Student: The target is the PDZ domain of human Rhophilin-1: PVHLTRGEGGFGLTLRGDSPVLIAAVIPGSQAAAAGLKEGDYIVSVNGQPCRWWRHAEVVTELKAAGEAGASLQVVSLLP

The starting nanobody, numbered sequentially along its chain, is: EVQLVESGGRLVRTGGSLRLSCAASGRTSSIDTQGWFRQAPGKEREVVAAITVGNGGAWHADFVKGRFTISRDNAKNTVYLQMNSLKPEDTAVYYCAAANLRRGRAAIDYWGQGTQVTVSS

Modelled complex:
């Protein structure tokens, strides 16, 4: 799992898709970049909750609700 | 190949309880997530609950929160859905599902045949 703390301007990621949601972009210098998240990673859990079949909006809502405590993510990287 | 077999669906009265079971067999070591969907007549299939294999982290959809509980017996590769305080709106075919997210980009979902749950007034 990767733990992200919300910084000024959020976590530094853009999301795409659903079931599963993937990371569309990682802002350089952001909390997400520092945690090693990469474009194309699939998000498979948020704060211990399996999100494989969540819609995009559900993932966004959970991340926004994480607040100042931050969020723990599990991801699956694309590997050939 | 993974095979999923649901059981436990039946007719129950409003307010009643029912436990569904889903046994997984085959190449189950590749499964990262298991869960339950349901589909009522004329409606789209919808996710009800999910559980992470291994650490047991669970999630339940808002429309069943407080009433349904997903759980897993790791030794038996069996996932359960405990359904309490059943309402006629819960009438549906319930499907067991499993996902493998470690095969690169192609997420693979496996589905059972479904078990009918009918909640009478």
């Amino acid at each position: 799992p990767v733990h992200l703390t919300r910084g000024e301007g959020g976590f530094g990621l853009t999301l795409r898709g659903d079931s599963p949601v993937l990371i569309a972009a990682v802002i350089p210098g952001s909390q997400a970049a520092a945690a090693g998240l990469k474009e194309g990673d699939y998000i498979v859990s948020v704060n211990g909750q399996p999100c494989r079949w969540w819609r995009h909006a559900e993932v966004v809502t959970e991340l926004k609700a994480a607040g100042e405590a931050g969020a723990s993510l599990q991801v699956v990287s694309l590997l050939p | 190949e993974v095979q999923l077999v649901e059981s436990g669906g039946r007719l129950v009265r409003t307010g009643g309880s029912l436990r569904l079971s889903c046994a997984a067999s085959g190449r189950t070591s590749s499964i990262d997530t298991q869960g339950w969907f349901r589909q009522a007549p004329g409606k789209e299939r919808e996710v009800v609950a999910a559980i992470t294999v291994g650490n047991g982290g669970a999630w339940h959809a808002d429309f069943v929160k407080g009433r349904f509980t997903i759980s897993r017996d790791n030794a038996k590769n069996t996932v359960y859905l405990q359904m309490n305080s059943l309402k006629p709106e819960d009438t549906a075919v319930y499907y067991c599902a499993a996902a493998n997210l470690r095969r690169g980009r192609a997420a693979i979902d496996y589905w059972g045949q479904g078990t009918q749950v009918t909640v009478s007034s």

Tutor: All the structures and effects discussed here come from computation, not from experiment.

Student: The first design is I51→L + A107→S. Binder I51, in CDR2, grazes target P50, and A107, in CDR3, grazes target R52. What happens?

Tutor: Predicted binding is about the same, so the starting sequence remains our baseline. L51 stays marginal, while S107 hydrogen-bonds to R52. That bond may only repay the cost of taking both partners away from water.

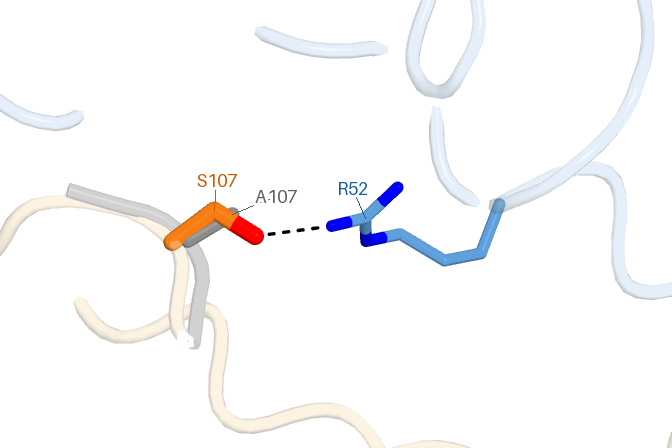
A107→S beside R52, with the old side chain gray, the new one orange and the target blue. Here and below, any dashes link polar atoms that lie close in one sampled model; the text follows the consensus of the predictions, so the two can differ.

Student: What about L101→F + G104→M + R105→E, all in CDR3? L101 rests against target V44, R52 and V76. G104 skims target L78 and L79, and R105 skims Y42 and L78.

Tutor: Binding is expected to hold steady, and the baseline stays. F101 adds target Y42 to leucine's contacts, M104 only brushes L78, and E105 has no lasting partner. The patch around V44 seems to accommodate a ring.

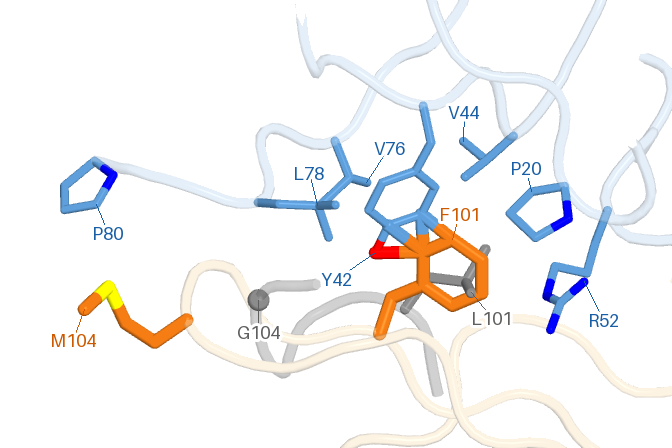
L101→F + G104→M with target P20, Y42, V44, R52, V76, L78 and P80.

Student: T52→V + A58→V + L101→K changes that leucine too, along with two CDR2 residues that lightly touch target P50, with A58 also near G48 and Q49.

Tutor: This is predicted to diminish binding greatly, and no reliable bound arrangement emerges. Lysine would put a positive charge beside target R52 and two valines, a plausible penalty, though the other swaps may contribute.

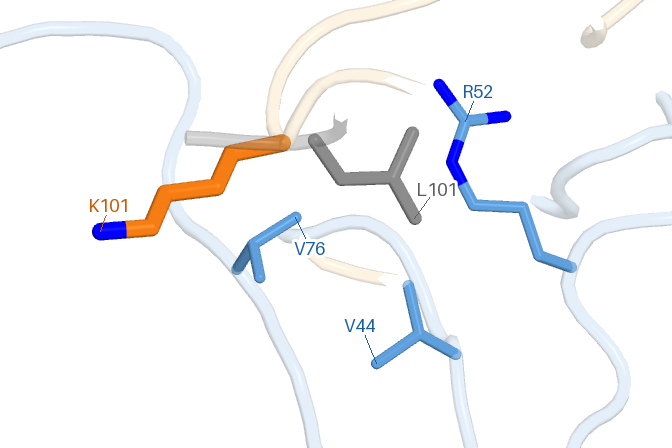
L101→K with target V44, R52 and V76.

Student: And I51→W + G57→H + R105→I? The old contacts are all faint: I51 with target P50, G57 with G48 and P50, and R105 with Y42 and L78.

Tutor: The swaps are predicted to diminish binding sharply, leaving the nanobody's placement uncertain. Such faint contacts don't explain the loss, although the added bulk might distort CDR2.

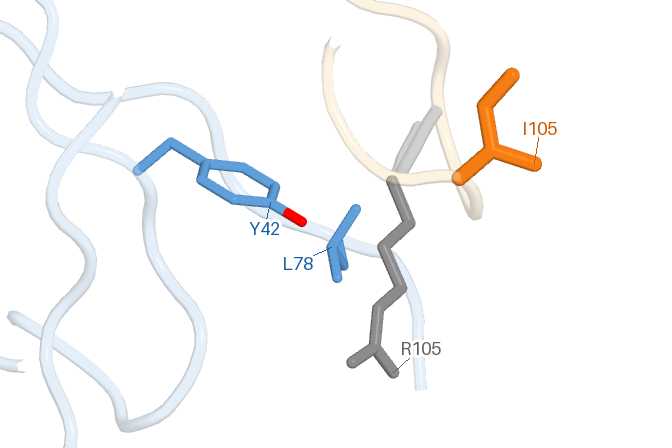
R105→I with target Y42 and L78.

Student: How about W59→V + L101→Y + A107→P? W59, in CDR2, lies against target Q49, P50 and W54. L101 covers target V44, R52 and V76, and A107 just reaches R52.

Tutor: Together they are predicted to boost binding, and this becomes the baseline. V59 loses Q49, Y101 keeps leucine's partners, and P107 nestles against target P20, Y42 and R52. Proline may fill space while stiffening CDR3, but its share of the gain isn't isolated.

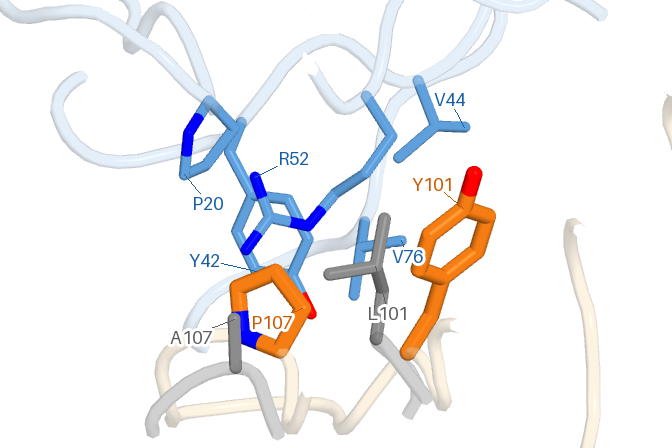
L101→Y + A107→P with target P20, Y42, V44, R52 and V76.

Student: From there, what does Y101→F + G104→N do? Y101 sits on target V44, R52 and V76, and G104 now shares a backbone hydrogen bond with target S77.

Tutor: It is predicted to diminish binding. Yet F101 keeps the same partners, and N104 keeps the bond and adds target P80. The contacts don't reveal whether the missing hydroxyl or the loss of glycine's flexibility matters.

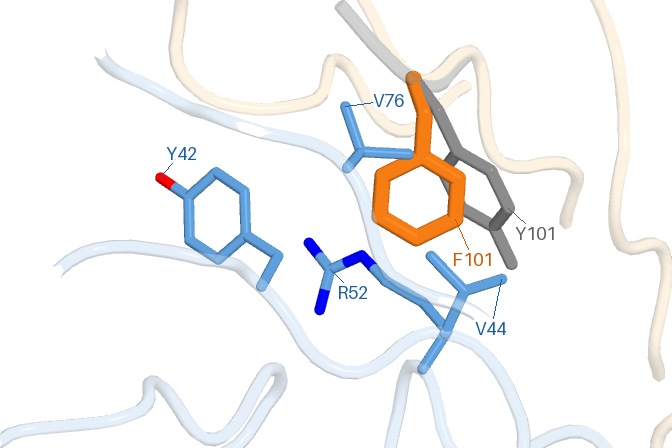
Y101→F with target Y42, V44, R52 and V76.

Student: Y101→I + R105→L replaces the same tyrosine, plus an arginine whose backbone hydrogen-bonds to target Y42.

Tutor: That pair is predicted to diminish binding severely. I101 holds target R52 and V76 but loses V44, while L105 gives up the bond and merely skims target L78. Either loss could loosen CDR3 here.

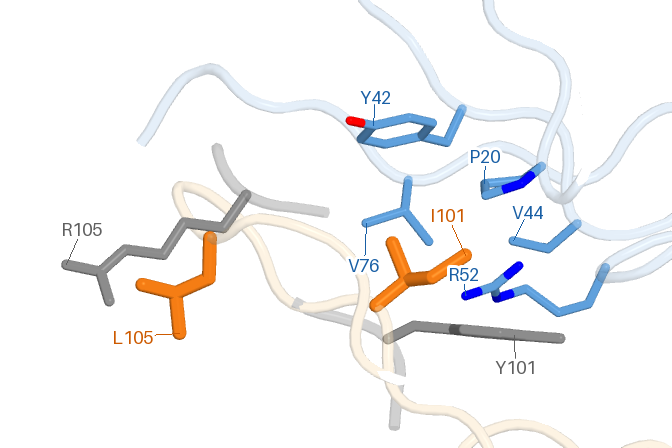
Y101→I + R105→L with target P20, Y42, V44, R52 and V76.

Student: What of G57→N + V59→W in CDR2? G57 brushes target G48 and P50, and V59 contacts P50 and W54.

Tutor: This design is predicted to boost binding, and both swaps enter the baseline. N57 settles against G48 and hydrogen-bonds to its backbone, while the restored tryptophan regains target Q49. An amide suits an exposed backbone, and a broad ring covers more of the loop, so both may help.

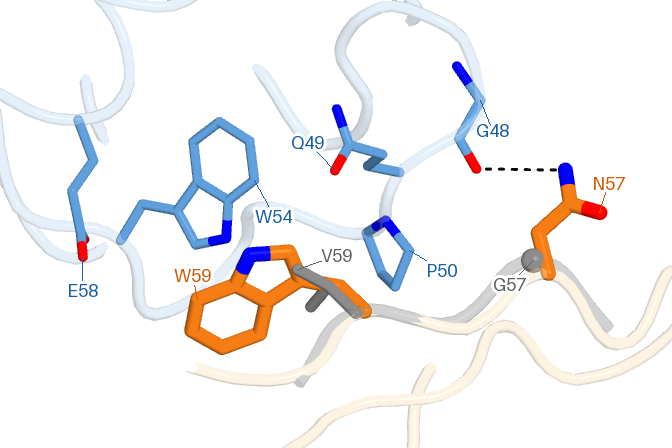
G57→N + V59→W with target G48, Q49, P50, W54 and E58.

Student: Then W59→V + R103→Q? W59 spans target Q49, P50 and W54, while R103, in CDR3, hardly meets target V76 and S77.

Tutor: These are predicted to diminish binding greatly. V59 retains only P50, and Q103 leans on S77. The nanobody shifts, separating its V47 from target W53 and breaking its R102 backbone bond to target Y42. Valine may be too small to steady this orientation, though the glutamine could also matter.

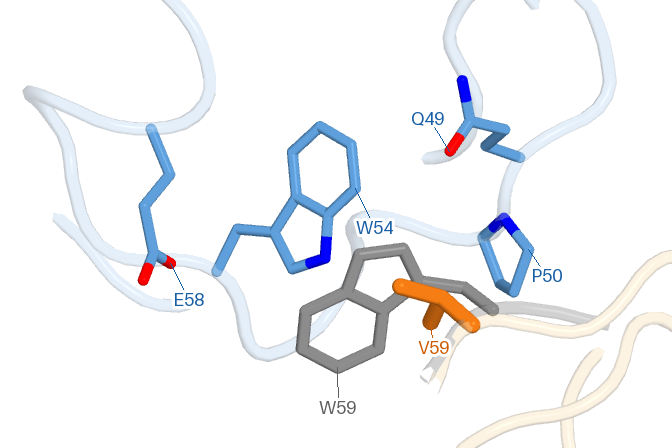
W59→V with target Q49, P50, W54 and E58.

Student: Consider Q34→P + D109→N. Q34, in CDR1, grazes target W53. D109, in CDR3, forms a salt bridge with target R52 and both touches and hydrogen-bonds to W53.

Tutor: The pair is predicted to diminish binding steeply. N109 still touches W53 without bonding to it, and a hydrogen bond replaces the salt bridge. Binder A50 loses target P50 and W53, though CDR3 gains contacts with target L78. Removing the charge probably hurts, and proline may also disturb the backbone.

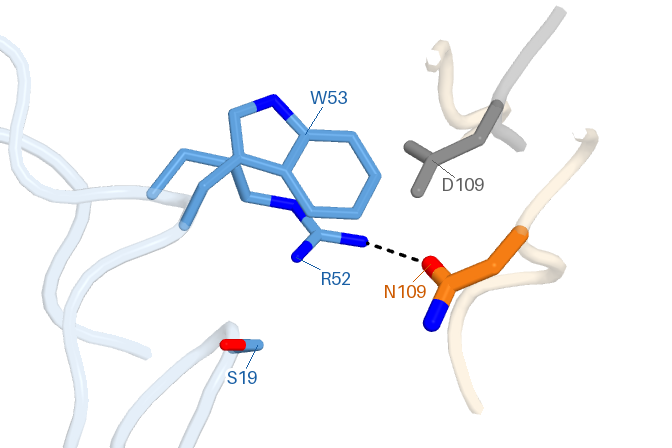
D109→N with target S19, R52 and W53.

Student: How does G54→S + A99→D + Y101→I fare? Binder G54 has no steady partner, A99 in CDR3 sits against target R52 and W53, and Y101 now touches target Y42, V44, R52 and V76.

Tutor: It is predicted to diminish binding. D99 gains a salt bridge to R52 but leaves W53, and I101 keeps only V76. Binder V47 also loses W53, and R102 loses its bond to Y42. The new charge pair apparently cannot make up for these losses.

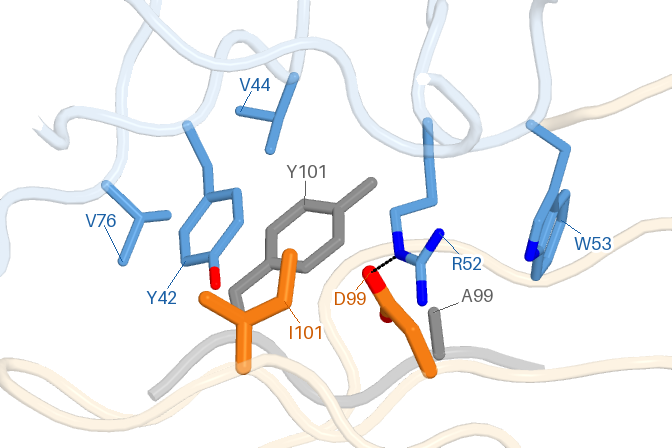
A99→D + Y101→I with target Y42, V44, R52, W53 and V76.

Student: And N57→S + W59→I? N57 touches and bonds to target G48, and W59 covers target Q49, P50 and W54.

Tutor: This is predicted to diminish binding by a wide margin. S57 keeps only the hydrogen bond, I59 loses Q49, and binder V47 parts from target W53. The smaller side chains probably cover this loop too thinly.

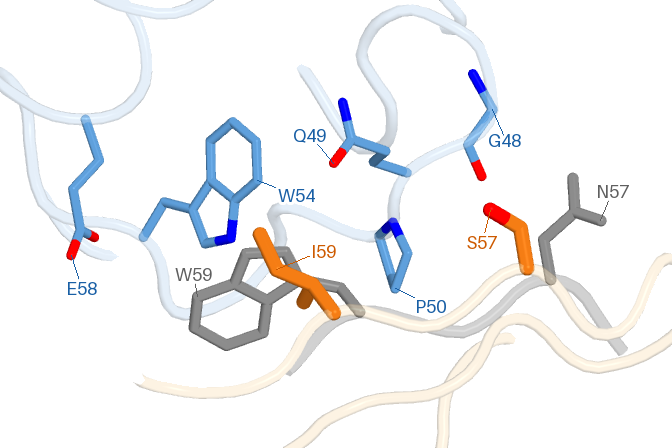
N57→S + W59→I with target G48, Q49, P50, W54 and E58.

Student: W59→R + R102→V + G104→Q changes that tryptophan and two residues whose backbones bond to target Y42 and S77, respectively.

Tutor: The combination is predicted to diminish binding greatly, with no trustworthy structure to show new contacts. Arginine may be a poor substitute for an aromatic surface against target P50 and W54, but any of the swaps could be responsible.

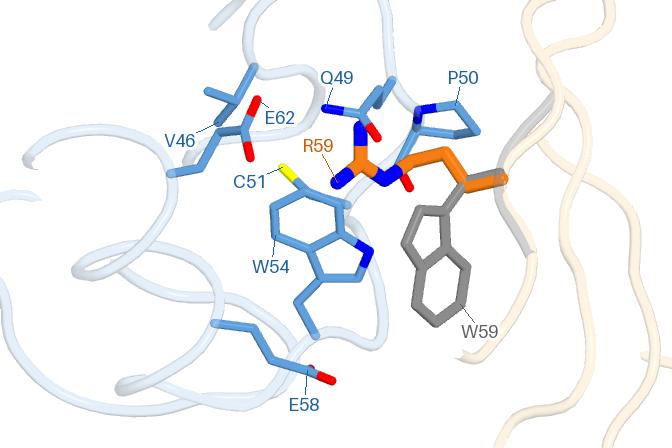
W59→R, overlaid on the baseline's pose, with target V46, Q49, P50, C51, W54, E58 and E62.

Student: What about G104→Y + A106→L in CDR3? G104 has its backbone bond to target S77, and A106 lightly touches target Y42 and L78.

Tutor: They are predicted to boost binding, giving a new baseline. Y104 keeps the bond and lies against target S77, L79 and P80, while L106 meets L78. Binder N57 sits less snugly on target G48 but stays bonded. Covering more nonpolar surface at the target's C-terminal end likely explains the gain.

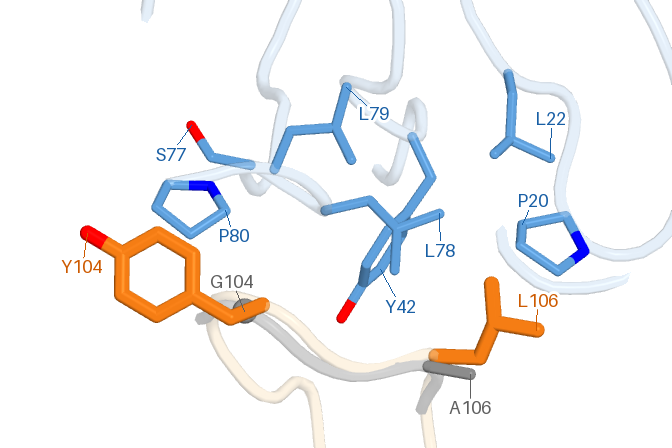
G104→Y + A106→L with target P20, L22, Y42, S77, L78, L79 and P80.

Student: Then Y101→I + Y104→G? Here Y101 contacts target V44 and R52, and Y104 covers target S77, L79 and P80.

Tutor: Predicted binding is essentially unchanged, so the baseline keeps both tyrosines. I101 contacts target Y42, V44 and V76, G104 retains the backbone bond, and binder L106 gains Y42. Neither ring seems essential here. Perhaps L106 compensates, since the earlier designs with I101 lack it.

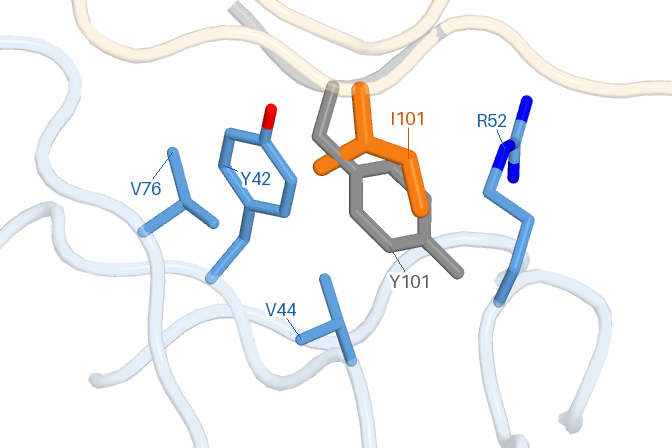
Y101→I with target Y42, V44, R52 and V76.

Student: How about A97→G + R102→N in CDR3? A97 touches target W53, and R102 bonds through its backbone to target Y42.

Tutor: These swaps are predicted to diminish binding. N102 preserves the bond, but G97 scarcely reaches W53. Binder R103 gains hydrogen bonds to target S77 and L79, while Y104 and R105 lose theirs. The missing methyl group or the rearranged loop contacts could be the cause.

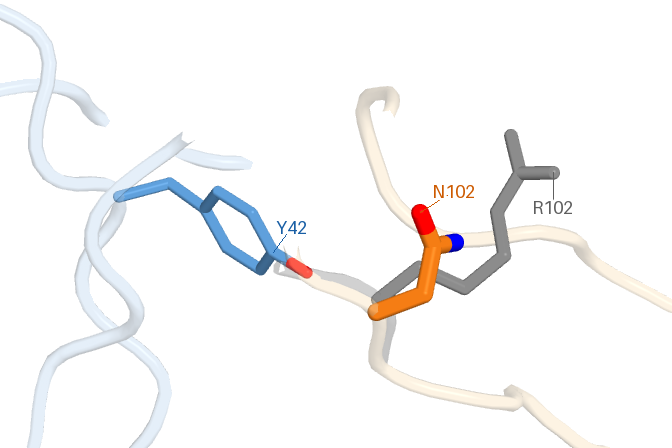
R102→N with target Y42.

Student: And I51→H + A99→S + Y101→H? I51 skims target P50, A99 meets target R52 and W53, and Y101 meets V44 and R52.

Tutor: This design is predicted to diminish binding drastically. S99 hydrogen-bonds to W53, but neither histidine finds a stable partner. The nanobody moves, making some new contacts while its W59 loses target Q49 and its R102 loses the Y42 bond. More polar side chains seem unable to replace the original packing.

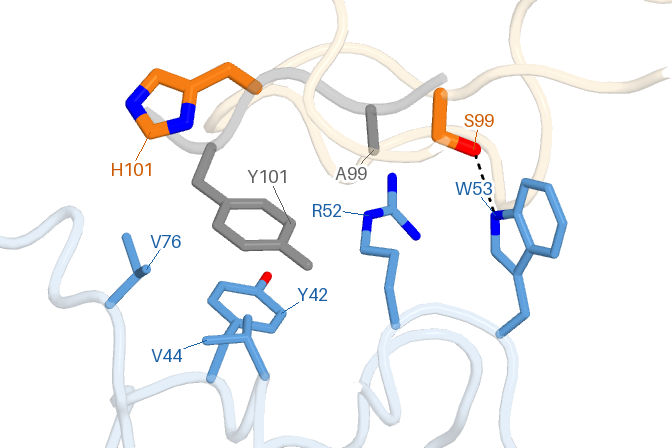
A99→S + Y101→H with target Y42, V44, R52, W53 and V76.

Student: What does W59→L + P107→D do? W59 rests on target Q49, P50 and W54, and P107 on target P20, Y42 and R52.

Tutor: It is predicted to diminish binding greatly, and the complex cannot be modelled with confidence. Leucine offers less surface, and aspartate may suit P20 and Y42 poorly despite the nearby arginine.

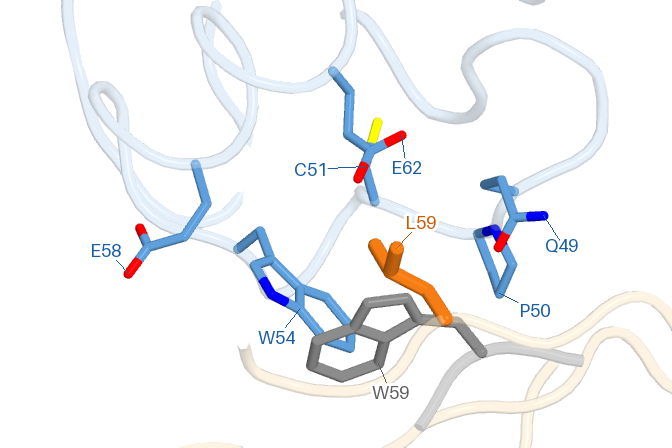
W59→L with target Q49, P50, C51, W54, E58 and E62.

Student: A58→L + W59→R changes the same tryptophan and its neighbor, which just brushes target P50.

Tutor: The swaps are predicted to diminish binding severely, with no dependable placement. Both designs carrying R59 fare badly, which suggests a preference for tryptophan, although neither changes it alone.

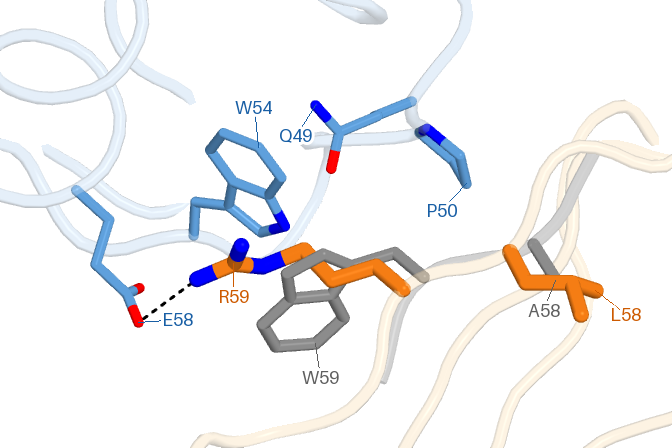
A58→L + W59→R with target Q49, P50, W54 and E58.

Student: Which design comes out best overall?

Tutor: The one carrying G57→N + L101→Y + G104→Y + A106→L + A107→P. These swaps are predicted to boost binding greatly over the start, with a confidently modelled interface.

Its sequence is: EVQLVESGGRLVRTGGSLRLSCAASGRTSSIDTQGWFRQAPGKEREVVAAITVGNGNAWHADFVKGRFTISRDNAKNTVYLQMNSLKPEDTAVYYCAAANYRRYRLPIDYWGQGTQVTVSS

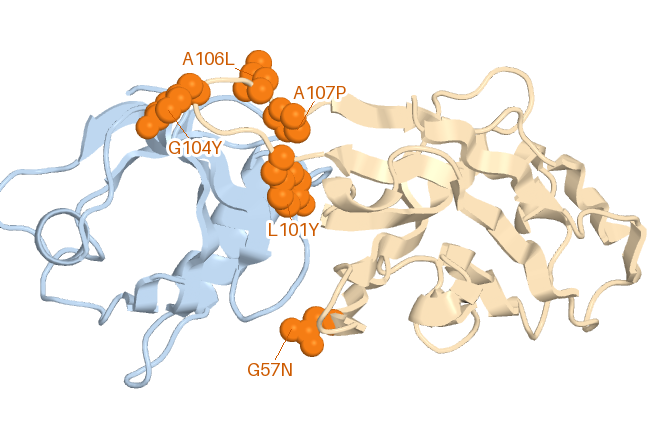
The whole final complex, with the target pale blue, the binder pale orange and side chains that differ from the start as orange spheres.

Student: So what does this target want from a binder?

Tutor: The predictions favor enclosing target W53 with binder T33, framework F37 and V47, and small alanines at 50, 97 and 99, while an acidic D109 pairs with target R52. In CDR2, they favor a broad tryptophan at 59 over target Q49, P50 and W54, with N57 bonding to the backbone of target G48.

In CDR3, they favor tyrosine at 101, though isoleucine can serve in some settings. They also favor proline at 107, and Y104 with L106 against the target's nonpolar end, keeping the backbone bonds from 102, 104 and 105.

Because the swaps come in groups, individual preferences remain inferences. Still, the predictions argue against shrinking or charging binder position 59, putting lysine or histidine at 101, placing aspartate at 107, neutralizing 109, or trading the packing around target W53 for extra polar bonds.